Student: The target is the type IV pilus assembly protein PilZ from Gammaproteobacteria: MSEFRKHGRKLVKCAVRLTHKEFGEIVTETRDISETGVFVSCADLVSFVAIGERIQAKLYADCDSVSETHLEVVRLSDEGVGLAFI

The starting nanobody, numbered sequentially like the target, is: QVQLQESGGGLVEAGGSLRLSCLGSGLTRPPNIMGWFRQAPGKEREFVASIFWSSGTTNYADSVKGRFTISRDNAKNTVYLQMSSLKPEDTAVYYCAGKWRGLETVWGQGTQVTVSS

The two are predicted to dock like this:
Amino acid sequence: MSEFRKHGRKLVKCAVRLTHKEFGEIVTETRDISETGVFVSCADLVSFVAIGERIQAKLYADCDSVSETHLEVVRLSDEGVGLAFI
Amino acid sequence: QVQLQESGGGLVEAGGSLRLSCLGSGLTRPPNIMGWFRQAPGKEREFVASIFWSSGTTNYADSVKGRFTISRDNAKNTVYLQMSSLKPEDTAVYYCAGKWRGLETVWGQGTQVTVSS
């Protein structure tokens, strides 16, 4: 249901650690995951990141995959940040 | 022209405690996030702790969780790092940093913390 893909996006709540040289580390959660990216529910992050900014991430084991990856900010909204896999 | 100034560094025995302060000046608005980084000789600067200003949410490097606490005083534009159970490997120059939307990160000049065994 909410954890299965529909229209290429899986609604799943996973822990994610975001790392950036200028703000350090932030632990937050995904709202959804797709083949091309993730959306994280973190209003604090929306307030200071910009489109095009690169962020390193580590998705934890309670998702279907555990990996270190690089993300790019592609969308900002009141609810959070859309991030694309690079 | 925002300026950050650290204080509270010094020499302390292993197992001891120190409290670092970071005073911001030249601010017309609060930062979005402030934090602490450290750099030991011959190593890259590493993240220690951060605090989001509006929510108060804190984050810590794994190496300091349970021993260090970041906090803030809105009335004084000051961020603190309470360091406890200090180890020789905590020896470094500690830098305060602040990030405002649309601005480059502002860095302090650093304060030396030395933990003797």

Where is the site?

Tutor: It covers the target's strand from F23 to V27, the helical D44 and S47, and neighbours including E22, C42, F48 and E53, so it mixes acidic and hydrophobic side chains. Nothing here is measured in a lab: structures and outcomes alike are computed. Each step makes swaps in the binder and is compared with the parent sequence, the best so far.

Student: The starting design has no reliable pose, so F52 in CDR2 has no contacts to go on. Will F52M let it engage the target more strongly?

Tutor: No, less strongly, by prediction. The pose remains uncertain, so contacts can't explain why.

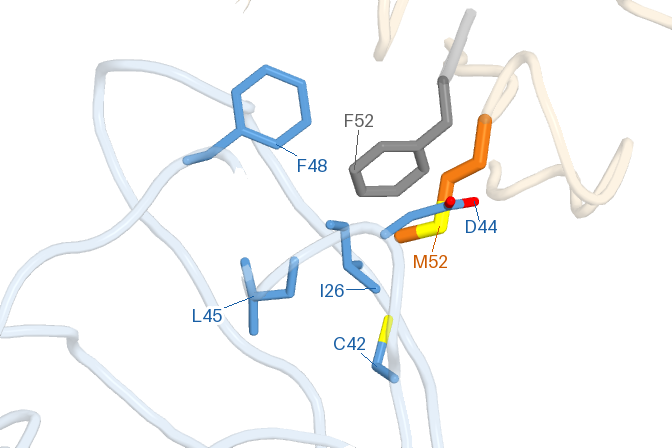
F52M near the target's I26, C42, D44 and F48, with the old side chain gray, the new one orange and target residues blue. The close-ups each come from a single predicted structure, whose polar contacts are dashed; the text follows the consensus of the predictions, so the two can differ.

Student: Could you check whether N32G in CDR1, T57K in CDR2 and K99R in CDR3, also without known contacts, give the target a stronger partner?

Tutor: Yes, a stronger predicted partner, and the new parent sequence. A pose emerges in which R99 forms salt bridges with the target's E22 and E53, rests against F23 and F48, and hydrogen-bonds to F48's backbone. G32 and K57 only graze the target's S47 and D44. Arginine's broad, charged tip plausibly suits this acidic, aromatic patch, though its effect isn't isolated.

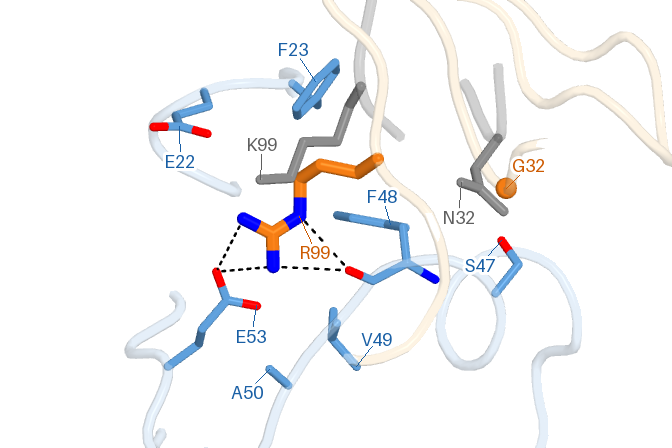
K99R and N32G near the target's E22, F23, S47, F48 and E53.

Student: F52 now lies against the target's I26, D44 and F48. In CDR3, A97 brushes F23, while R101 contacts V46, pairs backbones with S47 and salt-bridges to D78. Do F52S, A97G and R101T sacrifice binding strength?

Tutor: No, predicted strength improves greatly, and all three carry forward. S52 touches only D44, and G97 has no lasting contact. T101 keeps the backbone pairing and adds a side-chain bond to S47's backbone. The binder's F37 and F47 gain contact with the target's G24 and E25, and its S54 bonds to D44, while some F23 contacts go. Smaller side chains may let the binder settle differently.

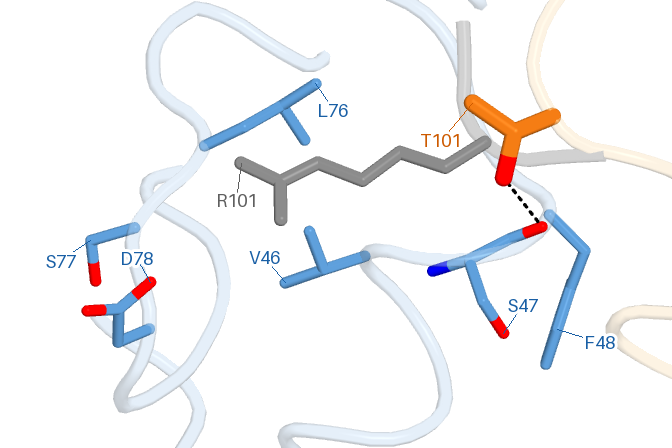
R101T near the target's V46, S47, F48 and D78.

Student: G32 grazes the target's S47 and F48, and W100 in CDR3 grazes S47. N59 in CDR2 lies against E25 and I26 and bonds to V27's backbone. True or false: G32T, N59T and W100T would favor binding.

Tutor: False; they are predicted to disfavor it heavily. T32 presses on S47, T100 loses touch, and T59 misses the V27 bond, perhaps being too short. Despite new contacts elsewhere, the binder's T101 also loses its backbone pairing.

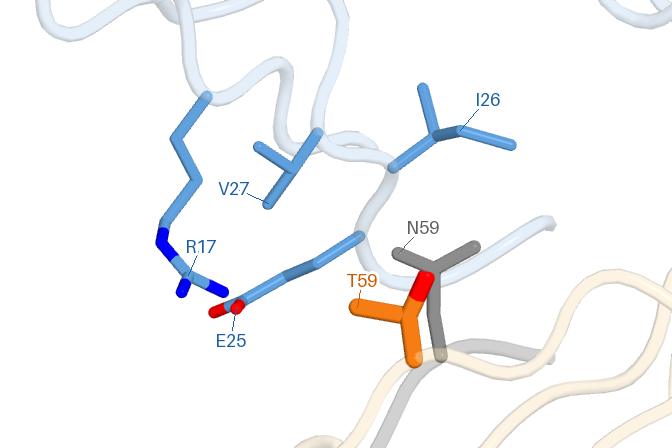
N59T near the target's E25, I26 and V27.

Student: S54 in CDR2 hydrogen-bonds to the target's D44. What's the verdict on S54G?

Tutor: Neutral. Predicted binding is about unchanged, and the parent sequence stays. G54 hardly reaches D44, so that hydroxyl seems dispensable.

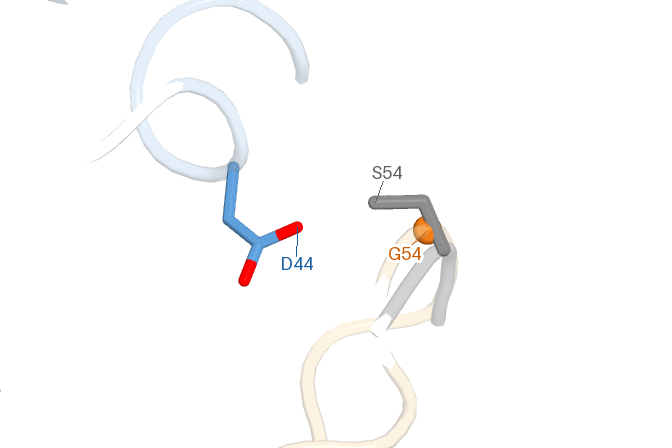
S54G beside the target's D44.

Student: In CDR1, G32 skims the target's S47 and F48, and I33 leans on F48. S50 in CDR2 skims F23, E25 and I26. Is G32L with I33L and S50H an upgrade or a downgrade?

Tutor: A large predicted downgrade, with no reliable pose. Added bulk at 32 and 50 may crowd the interface.

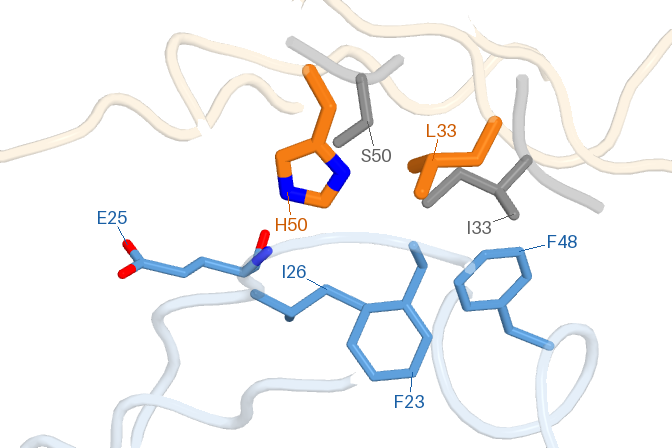
I33L and S50H near the target's F23, E25, I26 and F48.

Student: S50 skims that strand, S52 touches the target's D44, and R99 bridges E22 and E53. Will S50F, S52A and R99N let the binder engage more strongly?

Tutor: No, far less strongly in the prediction, and the pose becomes uncertain. Asparagine lacks arginine's charge and reach, though the other swaps may contribute.

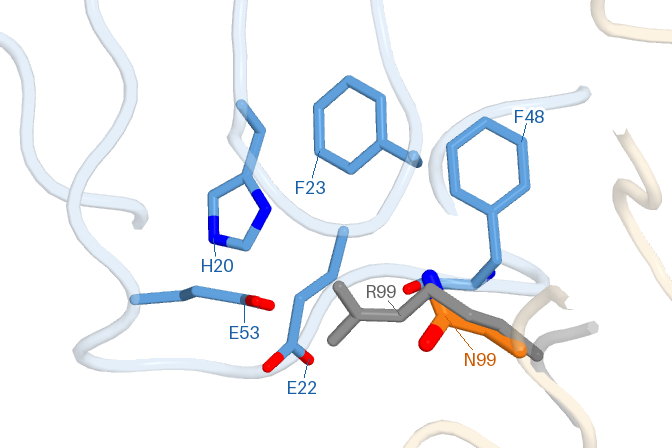
R99N laid onto the parent's pose, near the target's E22, F23, F48 and E53.

Student: S55 in CDR2 bonds to the target's D44 through both backbone and side chain. Does S55D give the target a stronger partner?

Tutor: No, a much weaker predicted one. The bonds disappear and D55 sits close to D44, where the like charges probably repel.

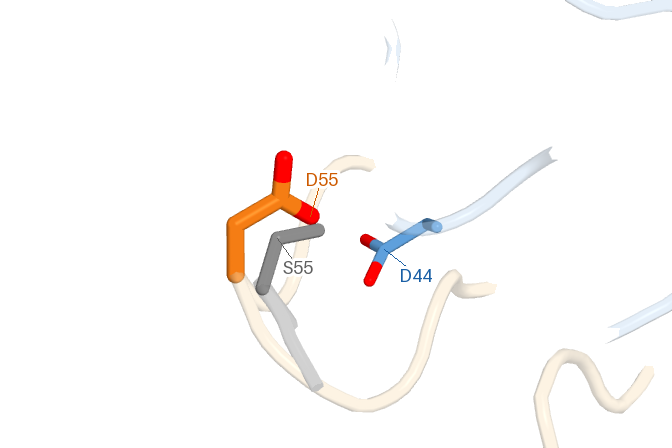
S55D beside the target's D44.

Student: I33 leans on the target's F48, S54 bonds to D44, and T105 in CDR3 touches and bonds to E22. Do I33L, S54D and T105D sacrifice strength?

Tutor: Yes, much predicted strength is sacrificed, along with any clear pose. Both aspartates would face target acids, so repulsion is a likely contributor.

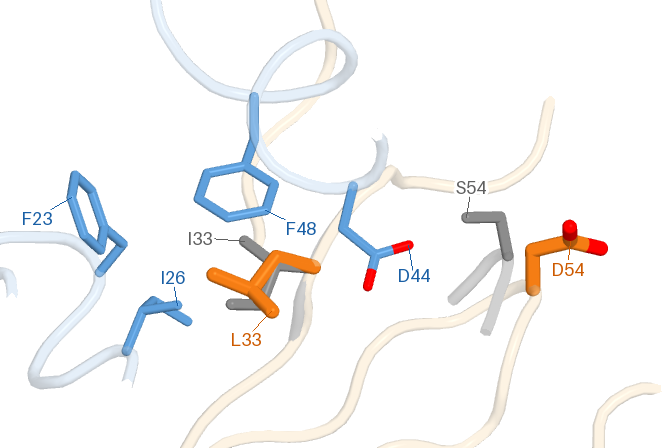
I33L and S54D laid onto the parent's pose, near the target's F23, D44 and F48.

Student: K57 grazes the target's D44, R99 bridges E22 and E53, and T101 bonds to S47. True or false: K57Y, R99W and T101N would favor binding.

Tutor: False; predicted binding falls sharply, with no dependable pose. Tryptophan might suit the target's phenylalanines, but it cannot form salt bridges.

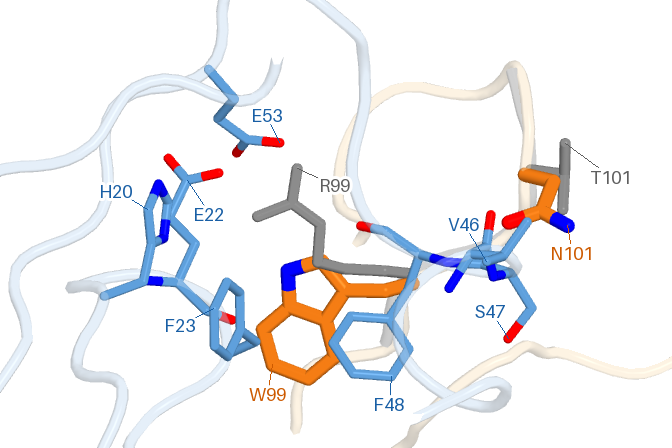
R99W and T101N laid onto the parent's pose, near the target's E22, S47, F48 and E53.

Student: G32 skims the target's S47 and F48, S50 skims the strand, and N59 bonds to V27. What's the verdict on G32A, S50R and N59G?

Tutor: Unfavorable, with far weaker predicted binding. A32 rests on S47 and F48, and R50 bonds to the backbone of F23 and E25, but G59 loses contact. The pose shifts, pulling the binder's F37 and F47 off the target's G24 and E25. New bonds apparently don't make up for the displaced fit.

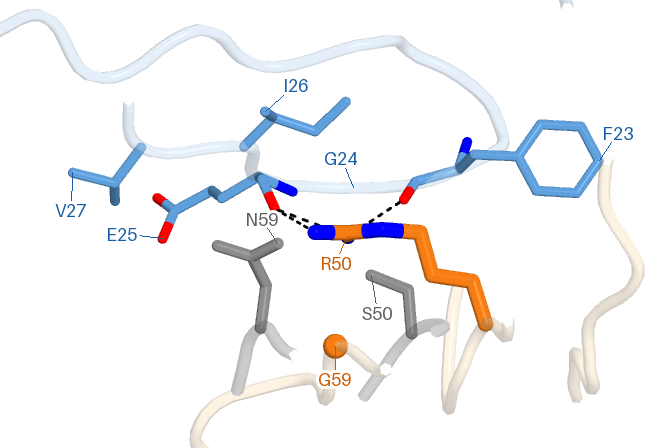
S50R and N59G along the target's F23 to V27.

Student: S50 brushes the target's strand, S54 bonds to D44, and R99 bridges E22 and E53. Is S50A with S54N and R99H an upgrade or a downgrade?

Tutor: A steep predicted downgrade, without a trustworthy pose. Histidine, shorter and mostly neutral, probably can't span those acids.

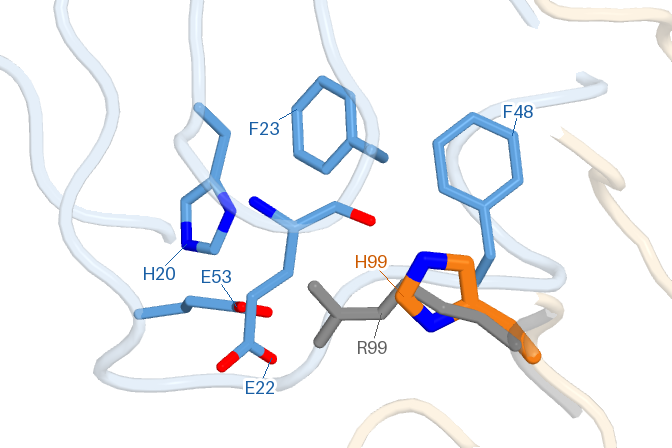
R99H laid onto the parent's pose, near the target's E22, F23, F48 and E53.

Student: G32 grazes the target's S47 and F48, N59 bonds to V27, and R99 holds its salt bridges. Will G32M, N59W and R99M strengthen engagement?

Tutor: No, it is predicted to be far weaker, and no clear pose forms. Methionine offers length without charge, and the bulk at 32 and 59 may also interfere.

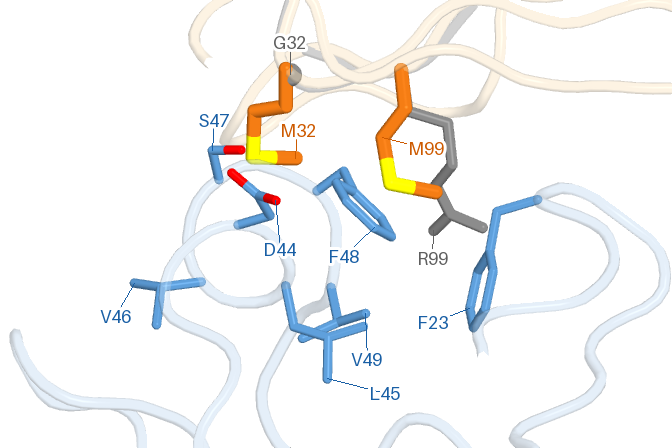
R99M and G32M laid onto the parent's pose, near the target's F23, D44, S47 and F48.

Student: R99 bridges the target's E22 and E53, W100 brushes S47, and T105 bonds to E22. Do R99K, W100H and T105P make a stronger partner?

Tutor: No, a far weaker one by prediction, with no settled pose. Lysine keeps the charge but offers fewer hydrogen bonds, while proline removes a hydroxyl and may distort CDR3. These effects can't be separated.

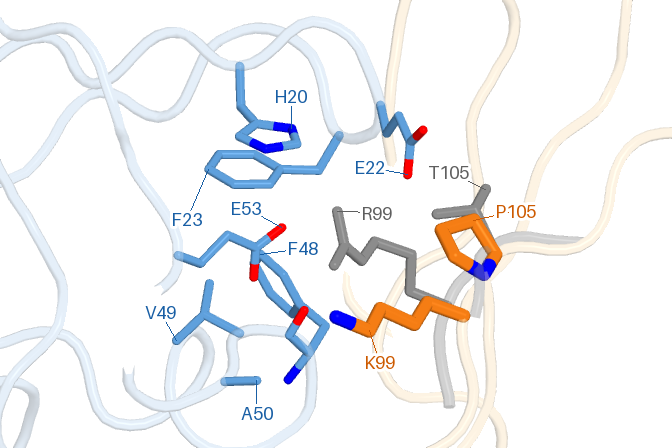
R99K and T105P laid onto the parent's pose, near the target's E22, F23, F48 and E53.

Student: T101 holds the target's S47 backbone through its own backbone and side chain. Does T101N alone sacrifice strength?

Tutor: Yes, predicted strength drops. N101 keeps the backbone pairing, but its side chain merely rests against S47. Threonine's compact hydroxyl seems to fit better.

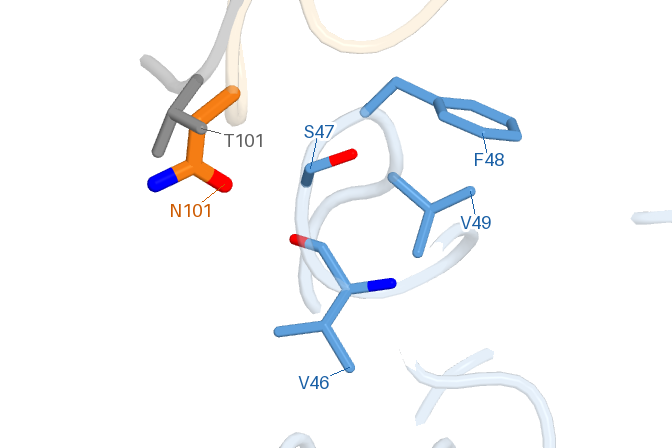
T101N near the target's V46, S47 and F48.

Student: S55 bonds to the target's D44, K57 grazes it, and N59 bonds to V27. True or false: S55H, K57R and N59G would favor binding.

Tutor: False; they are predicted to disfavor it strongly. R57 gains a salt bridge with D44 and touches I26, and H55 still bonds to D44. Yet the backbone bond from 55 and the V27 bond both vanish, which may outweigh those gains.

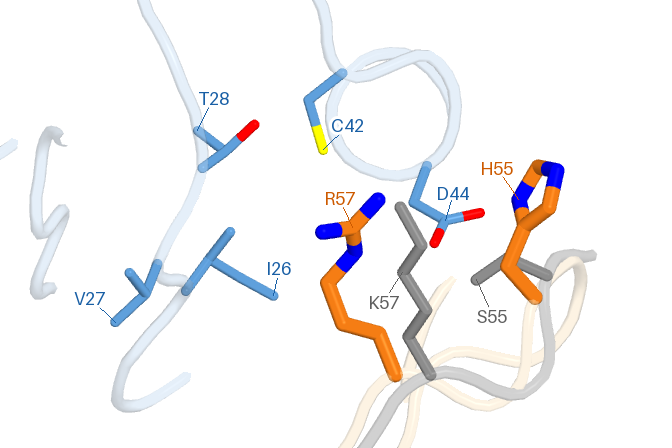
K57R and S55H near the target's I26, V27 and D44.

Student: S55, N59 and T105 bond to the target's D44, V27 and E22, respectively. What's the verdict on S55W, N59L and T105I?

Tutor: Very unfavorable for predicted binding, with no reliable pose. Greasy replacements probably leave those polar target groups without partners.

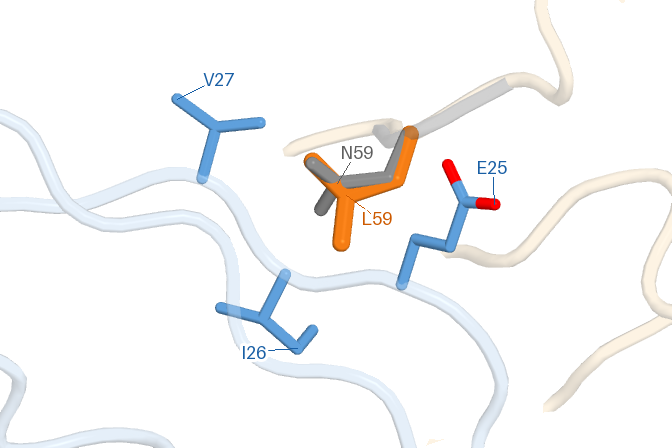
N59L laid onto the parent's pose, near the target's E25, I26 and V27.

Student: S55, N59 and T101 bond to the target's D44, V27 and S47. Is S55G with N59S and T101S an upgrade or a downgrade?

Tutor: A large predicted downgrade. G55 scarcely meets D44, S59 bonds to E25's backbone instead, and S101 keeps the S47 pairing while bonding to V46's backbone. The binder's F37 loses the target's F23 and G24, suggesting a looser fit along the strand.

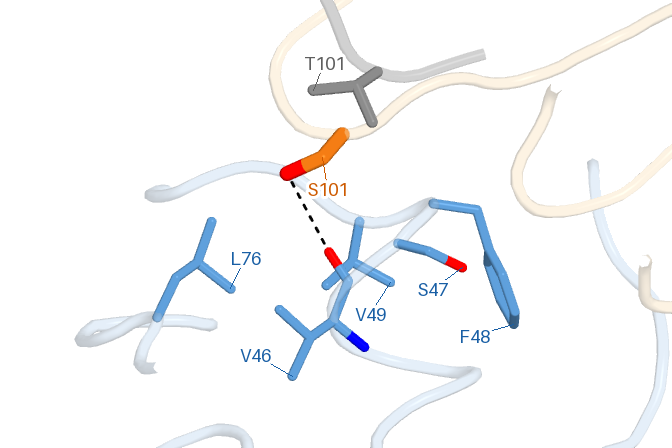
T101S near the target's V46, S47 and F48.

Student: S52 touches only the target's D44. Will S52M let the binder engage more strongly?

Tutor: Yes, more strongly in the prediction, so it is kept. M52 nestles against I26, C42, D44 and F48. The binder's I33 regains the target's F23, and S54 now bonds to D44 through its backbone. Flexible methionine likely fills a hydrophobic hollow. It lost to phenylalanine in the starting design, so its value seems to depend on the surrounding residues.

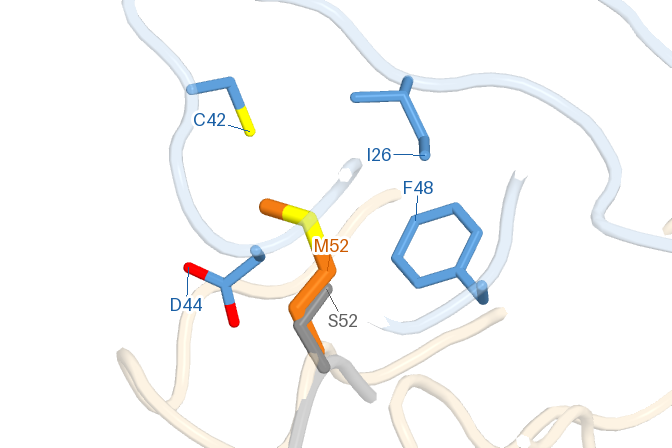
S52M near the target's I26, C42, D44 and F48.

Student: Which design is best overall?

Tutor: This last one, carrying N32G, F52M, T57K, A97G, K99R and R101T. It has a confidently modelled interface and far better predicted binding than the start: QVQLQESGGGLVEAGGSLRLSCLGSGLTRPPGIMGWFRQAPGKEREFVASIMWSSGKTNYADSVKGRFTISRDNAKNTVYLQMSSLKPEDTAVYYCGGRWTGLETVWGQGTQVTVSS

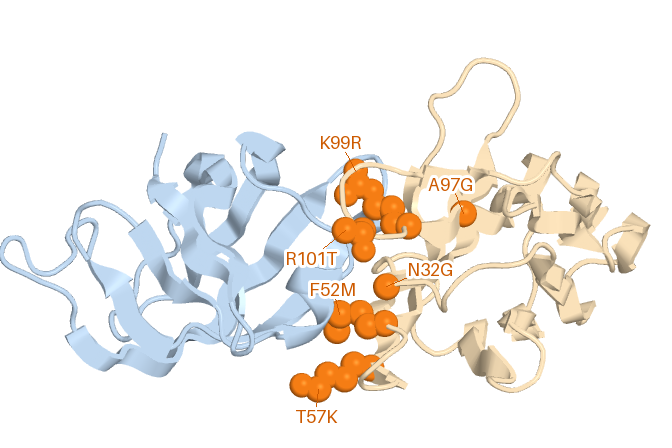
The final complex, with the target pale blue, the binder pale orange and side chains that differ from the start as orange spheres.

Student: What does this target want from a binder?

Tutor: The predictions favor arginine at 99, between the target's E22 and E53 and against F23 and F48, and methionine at 52, against I26, C42 and F48. They favor compact polar partners: S55 for the target's D44, N59 for V27's backbone, T101 for S47's backbone and T105 for E22. The binder's hydrophobic I33, F37, F47 and W107 cover the target's E22 to E25 and F48, while position 54 tolerates glycine.

They disfavor acids facing the target's D44 and asparagine at 101. Bulk at 32 or 50 and any replacement of N59, R99 or T105 also look risky, although that evidence comes only from combined swaps.